The binder covered a largely helical surface, where aromatic rings lay among charged side chains, on a nucleotidyltransferase domain-containing protein from Bacteroidota.

Target sequence: MLTFNHSGLLVPDNKIASTIQELENEFVSKIASIKRREIFEAYVKYNEDFKKVCNLDKLHQWIDGSYVTKKINPGDIDLLTFVDNSIVSQLGSKLDDFVYPKSELLYGVDAYIIEVYPENHPNNFRYRGDVAYWLDRFTKTRRIRGNKLSKGFLEIKS

Starting minibinder, 67 residues: MSMYEKVKNALERVVEEKSKTLSPEEISNEFLAILFKAYEEHEDQLTKEENKELDRLFRRLLQIVVQ

Modelled complex:
């Protein structure tokens, strides 16, 4: 069960473990919006295609932005997907469809990919930097009427 | 020159210097924090594409700093 503050933002102001079923229940079924249903179905297709291209059974994602608020009609869904660096290196430009701008054009998904380096990898610092950067960015809104508000975001392993 | 362009140019210069590593100029974390605060204070005035470019540059710098 997800909790929201008076501004329609997720609480607590942190990474919140969730599922695709909870995402659908809370942000599609409970909010009367044809646009939200359309975005959700495109997001499901995005995940299916992503898994096929990467030959993965599951995806690890953080979901942010207005889609995971009480806003009635968000324009898209904002997310990042964690992908092993070896897969990113192997596939290269084959992943371009899954990041902005192509992901927005093809799926309505505003997406980044975060390369995962294991703890013993010499480039692990790149992963730690990205996690720190996006944790900070995703726990605050964009500036709204001169103010940034604190908020949560969803973590989904599907 | 816009605030976006000033911040972007400053960040690109820092990334270029840090990436060379041959004569690294030490740039204080305080200077980078000032640039990030300027970005945060003006981000609602930027296009989506401008926001994404600044996010890319700040990510790169943070990765270098934590190295």
């Amino acid at each position: 069960m997800l909790t929201f503050n008076h501004s329609g933002l997720l609480v607590p102001d942190n990474k919140i473990a969730s599922t695709i079923q909870e995402l659908e229940n809370e942000f599609v079924s409970k909010i009367a919006s044809i646009k939200r249903r359309e975005i959700f179905e495109a997001y499901v297709k995005y995940n299916e295609d992503f898994k096929k291209v990467c030959n993965l059974d599951k995806l690890h994602q953080w979901i942010d932005g207005s889609y995971v608020t009480k806003k009635i009609n968000p324009g898209d869904i904002d997310l990042l997907t964690f992908v092993d660096n070896s897969i990113v290196s192997q596939l290269g430009s084959k992943l371009d469809d899954f990041v902005y701008p192509k992901s927005e054009l093809l799926y309505g998904v505003d997406a980044y990919i975060i390369e995962v380096y294991p703890e013993n990898h010499p480039n692990n610092f790149r992963y730690r930097g990205d996690v720190a950067y996006w944790l900070d960015r995703f726990t605050k809104t964009r500036r709204i009427r001169g103010n940034k508000l604190s908020k949560g975001f969803l973590e989904i392993k599907s | 020159m816009s605030m976006y362009e000033k911040v972007k140019n400053a960040l690109e210069r820092v990334v270029e210097e840090k990436s060379k590593t041959l004569s690294p100029e030490e740039i204080s974390n305080e200077f980078l924090a000032i640039l990030f605060k300027a970005y945060e204070e003006h981000e609602d005035q930027l296009t989506k594409e401008e926001n994404k470019e600044l996010d890319r540059l700040f990510r790169r710098l943070l990765q270098i700093v934590v190295q």

Every structure and every shift in binding described here came from computation, and none was checked by experiment. Each mutant was compared with the template, the best design up to that point, and its changes were kept only if it ranked higher. Residues named with numbers up to 67 belong to the binder, and the rest to the target.

## Mutant 1: position 55

The first change was aspartate 55 to leucine. From the binder's third helix, Asp55 had hydrogen-bonded to target Tyr133, touched Trp134 and formed a salt bridge with Arg137. The calculation strongly disfavored the mutant. No reliable binding arrangement emerged, possibly because leucine could not satisfy this site's polar groups.

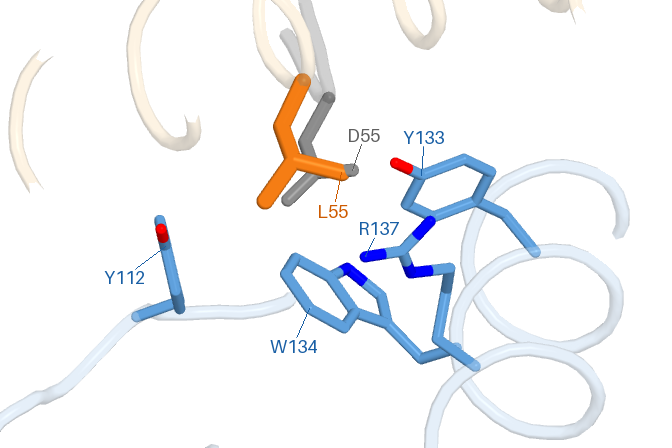
Aspartate 55 to leucine, with the old side chain gray, the new one orange, and target Tyr112, Tyr133, Trp134 and Arg137 blue. Only one of the repeated predictions is pictured each time, with dashes for its possible hydrogen bonds; the description keeps to bonds found in a majority of the models.

## Mutant 2: position 67

Glutamine 67 to tyrosine altered the binder's last residue, which had rested against target Phe125. This was predicted to destabilize the complex. Tyrosine still reached Phe125, but binder Val66 no longer did, suggesting that the ring displaced its neighbor.

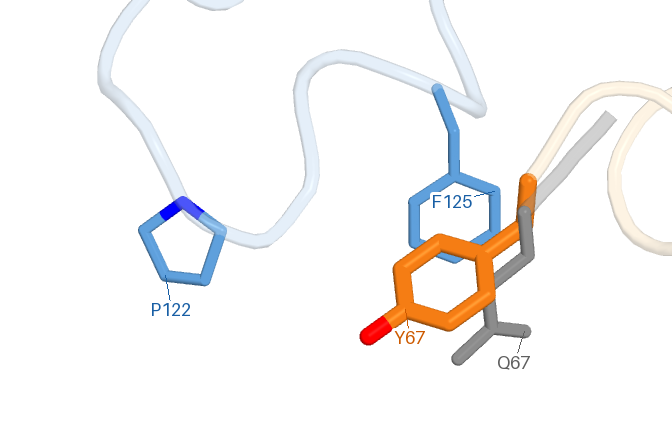
Glutamine 67 to tyrosine, beside target Pro122 and Phe125.

## Mutant 3: positions 39 and 48

Tyrosine 39 to leucine came with lysine 48 to proline. Tyr39, in the second helix, had hydrogen-bonded to target Arg137, while Lys48, in the third, had paired with Asp76 and Asp110. The combination was heavily disfavored by the calculation and gave no dependable model. Proline may have disturbed the helix, though neither change was tested alone.

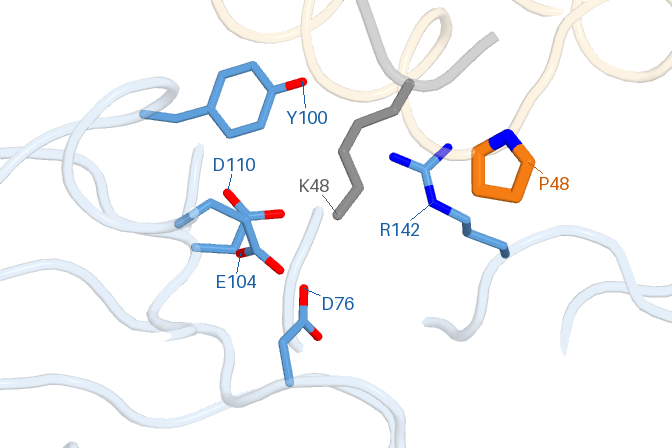
Lysine 48 to proline, overlaid on the template's pose near target Asp76, Tyr100 and Asp110.

## Mutant 4: position 59

Arginine 59 to leucine replaced a third-helix residue that had paired with target Asp130 and leaned on Tyr133 and Trp134. Predicted stability stayed about the same. Leucine touched Tyr112 instead, so the salt bridge appeared dispensable.

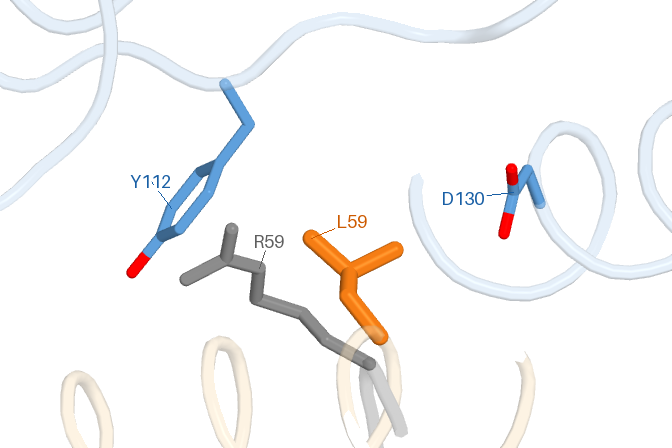
Arginine 59 to leucine near target Tyr112 and Asp130, with the template overlaid on the new pose.

## Mutant 5: positions 41 and 58

This mutant combined glutamate 41 to methionine with phenylalanine 58 to leucine. Glu41 had only grazed target Arg143, whereas Phe58 had pressed against Tyr133. The pair was predicted to destabilize the complex severely, and the binder could not be placed reliably. Losing the aromatic contact was a plausible but unproven cause.

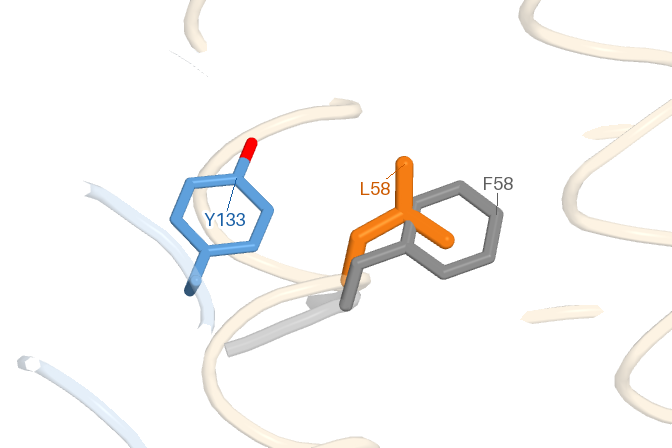
Phenylalanine 58 to leucine, beside target Tyr133.

## Mutant 6: position 59

Arginine 59 to methionine revisited the residue lying against target Asp130, Tyr133 and Trp134. The calculation showed no real preference. Methionine kept both aromatic contacts, probably by mimicking arginine's flexible hydrocarbon stem.

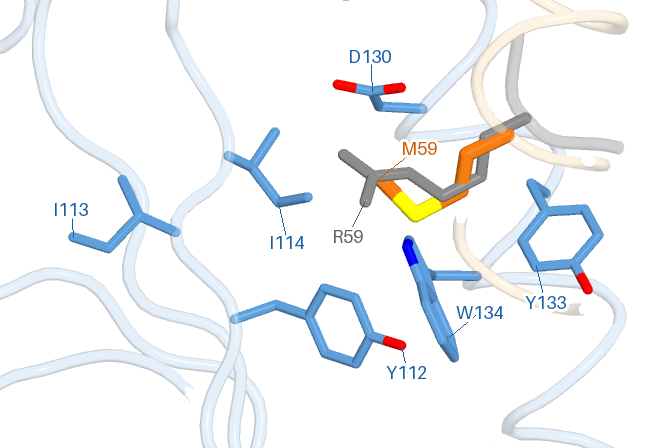
Arginine 59 to methionine, near target Asp130, Tyr133 and Trp134.

## Mutant 7: positions 51 and 62

Asparagine 51 to threonine and leucine 62 to isoleucine both lay in the third helix. Asn51 had brushed target Arg142, and Leu62 had sat against Gly129, Ala132 and Tyr133. Strongly favored by the calculation, this mutant became the template.

The binder shifted, bringing Ile62 against Arg126, while Thr51 stayed peripheral. Binder Pro24 and Glu25 now reached Phe125, and Glu25 formed a salt bridge with Arg128. These distant contacts may have supplied the gain, which could not be assigned to either change alone.

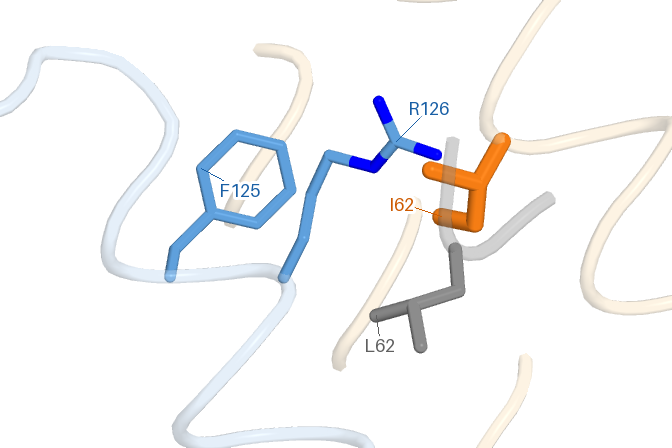
Leucine 62 to isoleucine near target Phe125 and Arg126, with the previous template overlaid on the new pose.

## Mutant 8: positions 25 and 36

In the second helix, glutamate 25 to isoleucine accompanied phenylalanine 36 to methionine. Glu25 had engaged target Phe125 and Arg128, and Phe36 had touched Tyr133 and Asp136. A large destabilization was predicted. Ile25 found no lasting partner and Met36 kept only Tyr133, so either loss could have mattered.

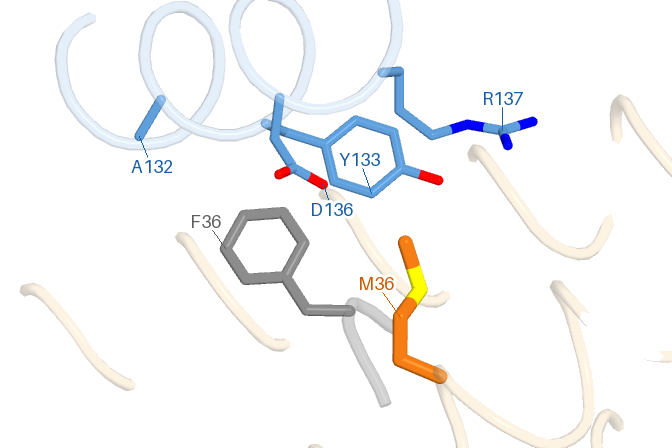
Phenylalanine 36 to methionine, near target Ala132, Tyr133 and Asp136.

## Mutant 9: positions 25 and 55

Next came glutamate 25 to lysine with aspartate 55 to isoleucine. These acids had paired with target Arg128 and Arg137, respectively, and Asp55 had hydrogen-bonded to Tyr112 and Tyr133. The calculation sharply disfavored the mutant. Both replacements still touched aromatic rings but lost the polar interactions, suggesting that packing alone was insufficient.

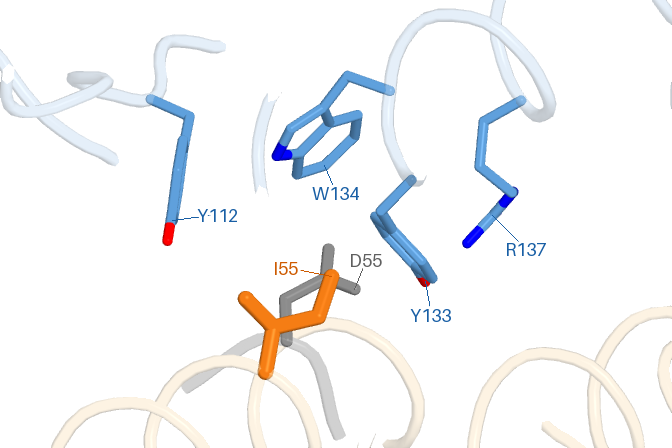
Aspartate 55 to isoleucine, among target Tyr112, Tyr133, Trp134 and Arg137.

## Mutant 10: positions 52 and 62

Lysine 52 to phenylalanine was combined with isoleucine 62 to aspartate. Lys52 had touched target Tyr100 and paired with Asp110, while Ile62 had leaned on Arg126. Together they were predicted to destabilize the complex greatly. Phe52 met Tyr100, Pro101 and Tyr112, and Asp62 paired with Arg126. Apparently this did not repay the loss of Lys52's salt bridge and of the Phe125 contacts made by binder Pro24 and Val66.

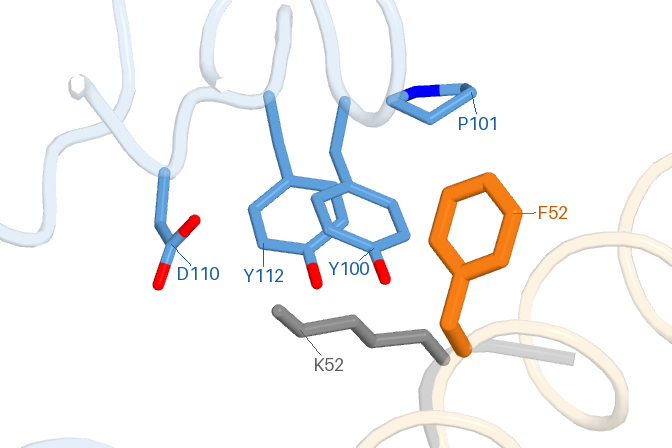
Lysine 52 to phenylalanine, near target Tyr100, Pro101, Asp110 and Tyr112.

## Mutant 11: positions 25 and 59

Glutamate 25 to isoleucine and arginine 59 to lysine replaced the salt-bridge partners of target Arg128 and Asp130. This mutant was strongly disfavored by the calculation. The binder moved, Lys59 settled against Tyr133 and Trp134, and positions 24, 25 and 28 lost their hold on Phe125. Since position 59 had tolerated other changes, losing Glu25 seemed the likelier cause.

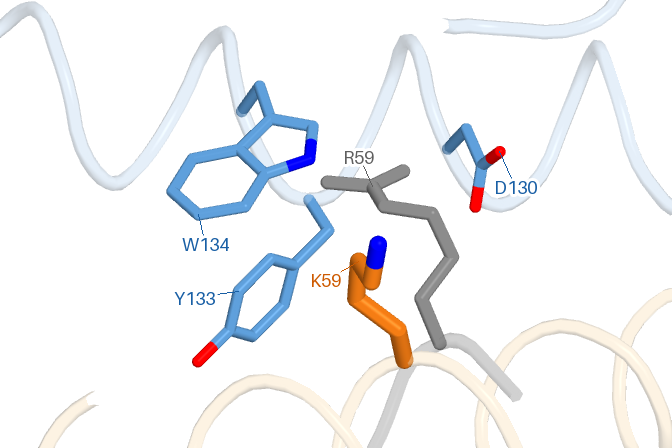
Arginine 59 to lysine near target Asp130, Tyr133 and Trp134, with the template overlaid on the new pose.

## Mutant 12: positions 59 and 63

Here arginine 59 to lysine came with glutamine 63 to aspartate. Arg59 had paired with target Asp130, and Gln63, one helical turn along, had hydrogen-bonded to Arg126. The changes were predicted to stabilize the complex, and both entered the template. Lys59 touched Tyr112, hydrogen-bonded to the Ile113 backbone and paired with Glu115, while Asp63 paired with Arg126. Each also lay near a like charge, so they may have worked as a complementary pair.

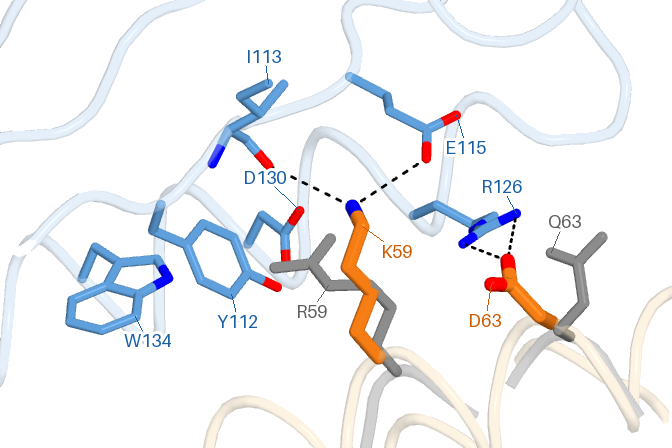
Arginine 59 to lysine and glutamine 63 to aspartate, near target Tyr112, Ile113, Glu115 and Arg126.

## Mutant 13: position 51

Threonine 51 to valine put a methyl group in place of a hydroxyl, at a residue that by now hydrogen-bonded to target Arg142. The calculation was essentially indifferent. Valine only skimmed Arg137 and Arg142, implying that the bond contributed little.

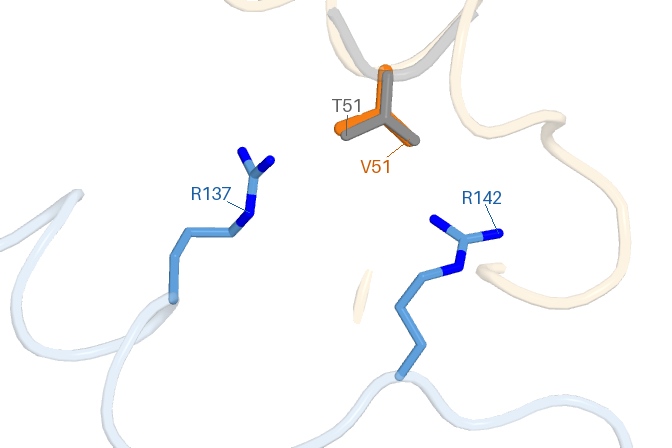
Threonine 51 to valine, beside target Arg137 and Arg142.

## Mutant 14: position 39

Tyrosine 39 to phenylalanine altered a residue that had hydrogen-bonded to target Tyr133 and rested against it and Arg137. The complex was predicted to be about as stable as before. Phenylalanine retained the packing without the bond, so the hydroxyl seemed optional.

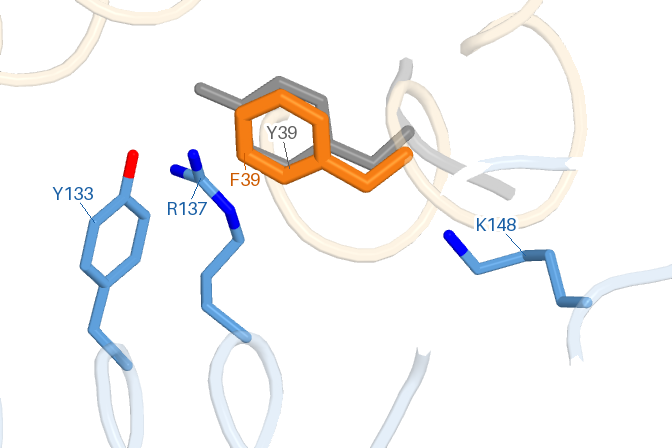
Tyrosine 39 to phenylalanine, near target Tyr133, Arg137 and Lys148.

## Mutant 15: position 55

Aspartate 55 to tyrosine replaced the acid that had bonded to target Tyr133 and Arg137 and touched Trp134. The calculation favored this change, and it joined the template. Tyr55 nestled among Tyr112, Tyr133 and Trp134 and hydrogen-bonded to Asp130 and Trp134, while binder Glu43 picked up Arg137. Unlike leucine or isoleucine, tyrosine offered both packing and hydrogen bonding, which probably suited this partly polar site.

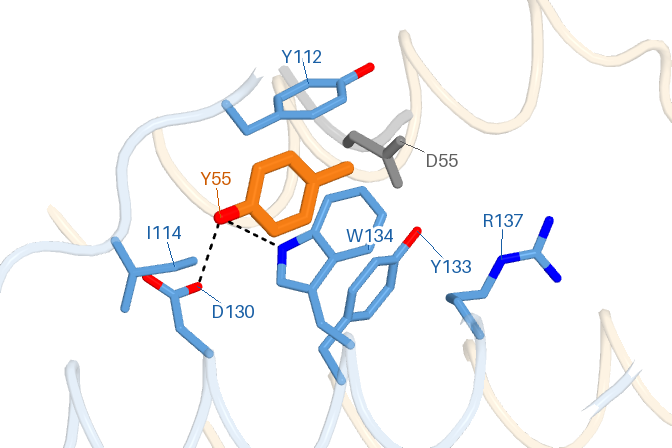
Aspartate 55 to tyrosine, among target Tyr112, Asp130, Tyr133 and Trp134.

## Mutant 16: positions 28 and 39

Serine 28 to asparagine accompanied tyrosine 39 to phenylalanine. In the second helix, Ser28 had touched target Phe125, and Tyr39 had engaged Tyr133, Arg137 and Lys148. The mutant was neither favored nor disfavored by the calculation. Both replacements kept those neighbors, which may explain the tie despite some lost hydrogen bonding.

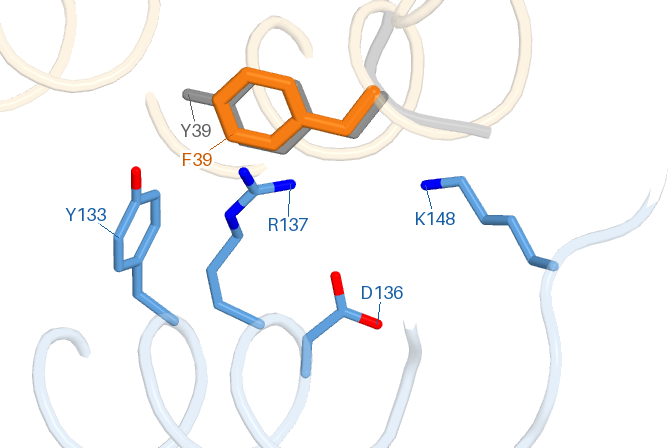
Tyrosine 39 to phenylalanine, beside target Tyr133, Asp136, Arg137 and Lys148.

## Mutant 17: positions 49 and 58

Glutamate 49 to aspartate came with phenylalanine 58 to tyrosine. In this template, these third-helix residues had only grazed target Tyr100 and Asp130, respectively. Predicted stability hardly moved. The new side chains also stayed at the margin, where they presumably mattered little.

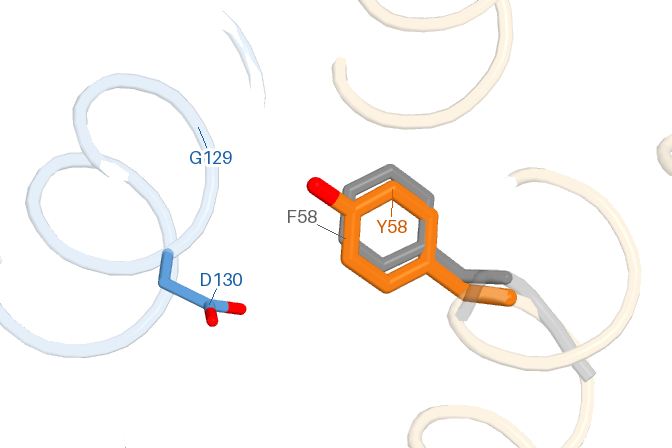
Phenylalanine 58 to tyrosine, near target Gly129 and Asp130.

## Mutant 18: positions 39 and 62

Tyrosine 39 to methionine was paired with isoleucine 62 to leucine. Tyr39 had contacted target Tyr133, Arg137 and Lys148, and Ile62 had lain against Phe125 and Arg126. The calculation placed the mutant about level with the template. Met39 gave up Tyr133 but kept its other partners, and Leu62 matched isoleucine's contacts, which apparently sufficed.

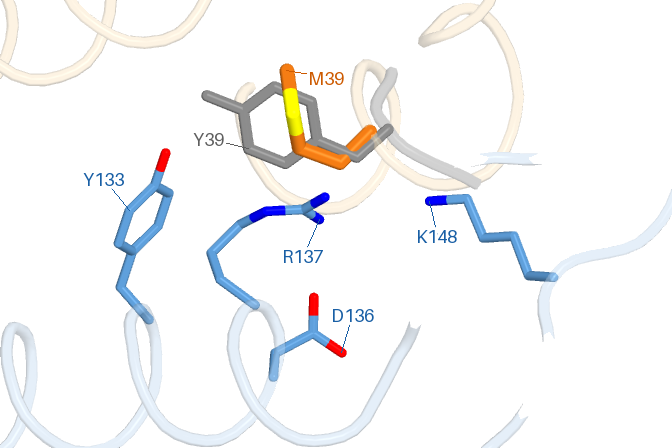
Tyrosine 39 to methionine, near target Tyr133, Arg137 and Lys148.

## What the predictions favored

The best design was mutant 15, strongly favored over the start by the calculation. It carried Thr51, Tyr55, Lys59, Ile62 and Asp63.

Final sequence: MSMYEKVKNALERVVEEKSKTLSPEEISNEFLAILFKAYEEHEDQLTKEETKELYRLFKRLIDIVVQ

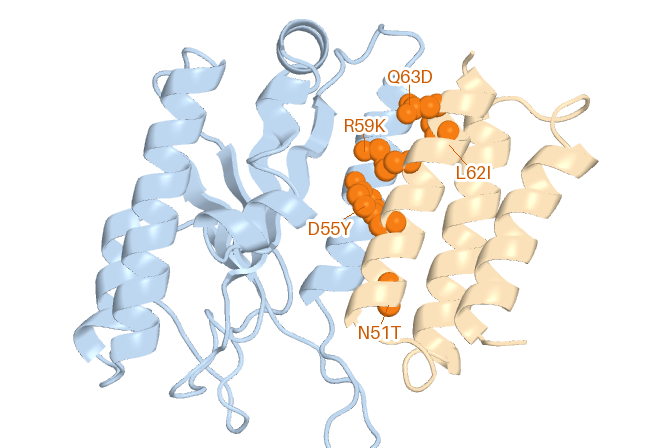
The whole final complex, with the target pale blue, the binder pale orange, and side chains differing from the start as orange spheres.

The predictions favored a binder whose second and third helices covered the target's aromatic residues. Binder Leu32, Leu35, Phe36 and Tyr39 gathered around target Tyr133, while Pro24, Ser28, Ile62 and Val66 met Phe125. Position 55 did best with an aromatic side chain that could also hydrogen-bond. Around this core, the preferred design matched charges: binder acids at 25, 40, 43 and 63 faced target Arg128, Lys140, Arg137 and Arg126, and lysines at 52 and 59 faced Asp110 and Asp130.

Positions 39, 51 and 59 tolerated some nonpolar replacements. The calculations argued against leucine at 55 and tyrosine at 67. Less certainly, because these changes came in pairs, they also argued against isoleucine at 55, proline at 48, leucine at 58, aspartate at 62, and giving up Glu25, Phe36 or Lys52.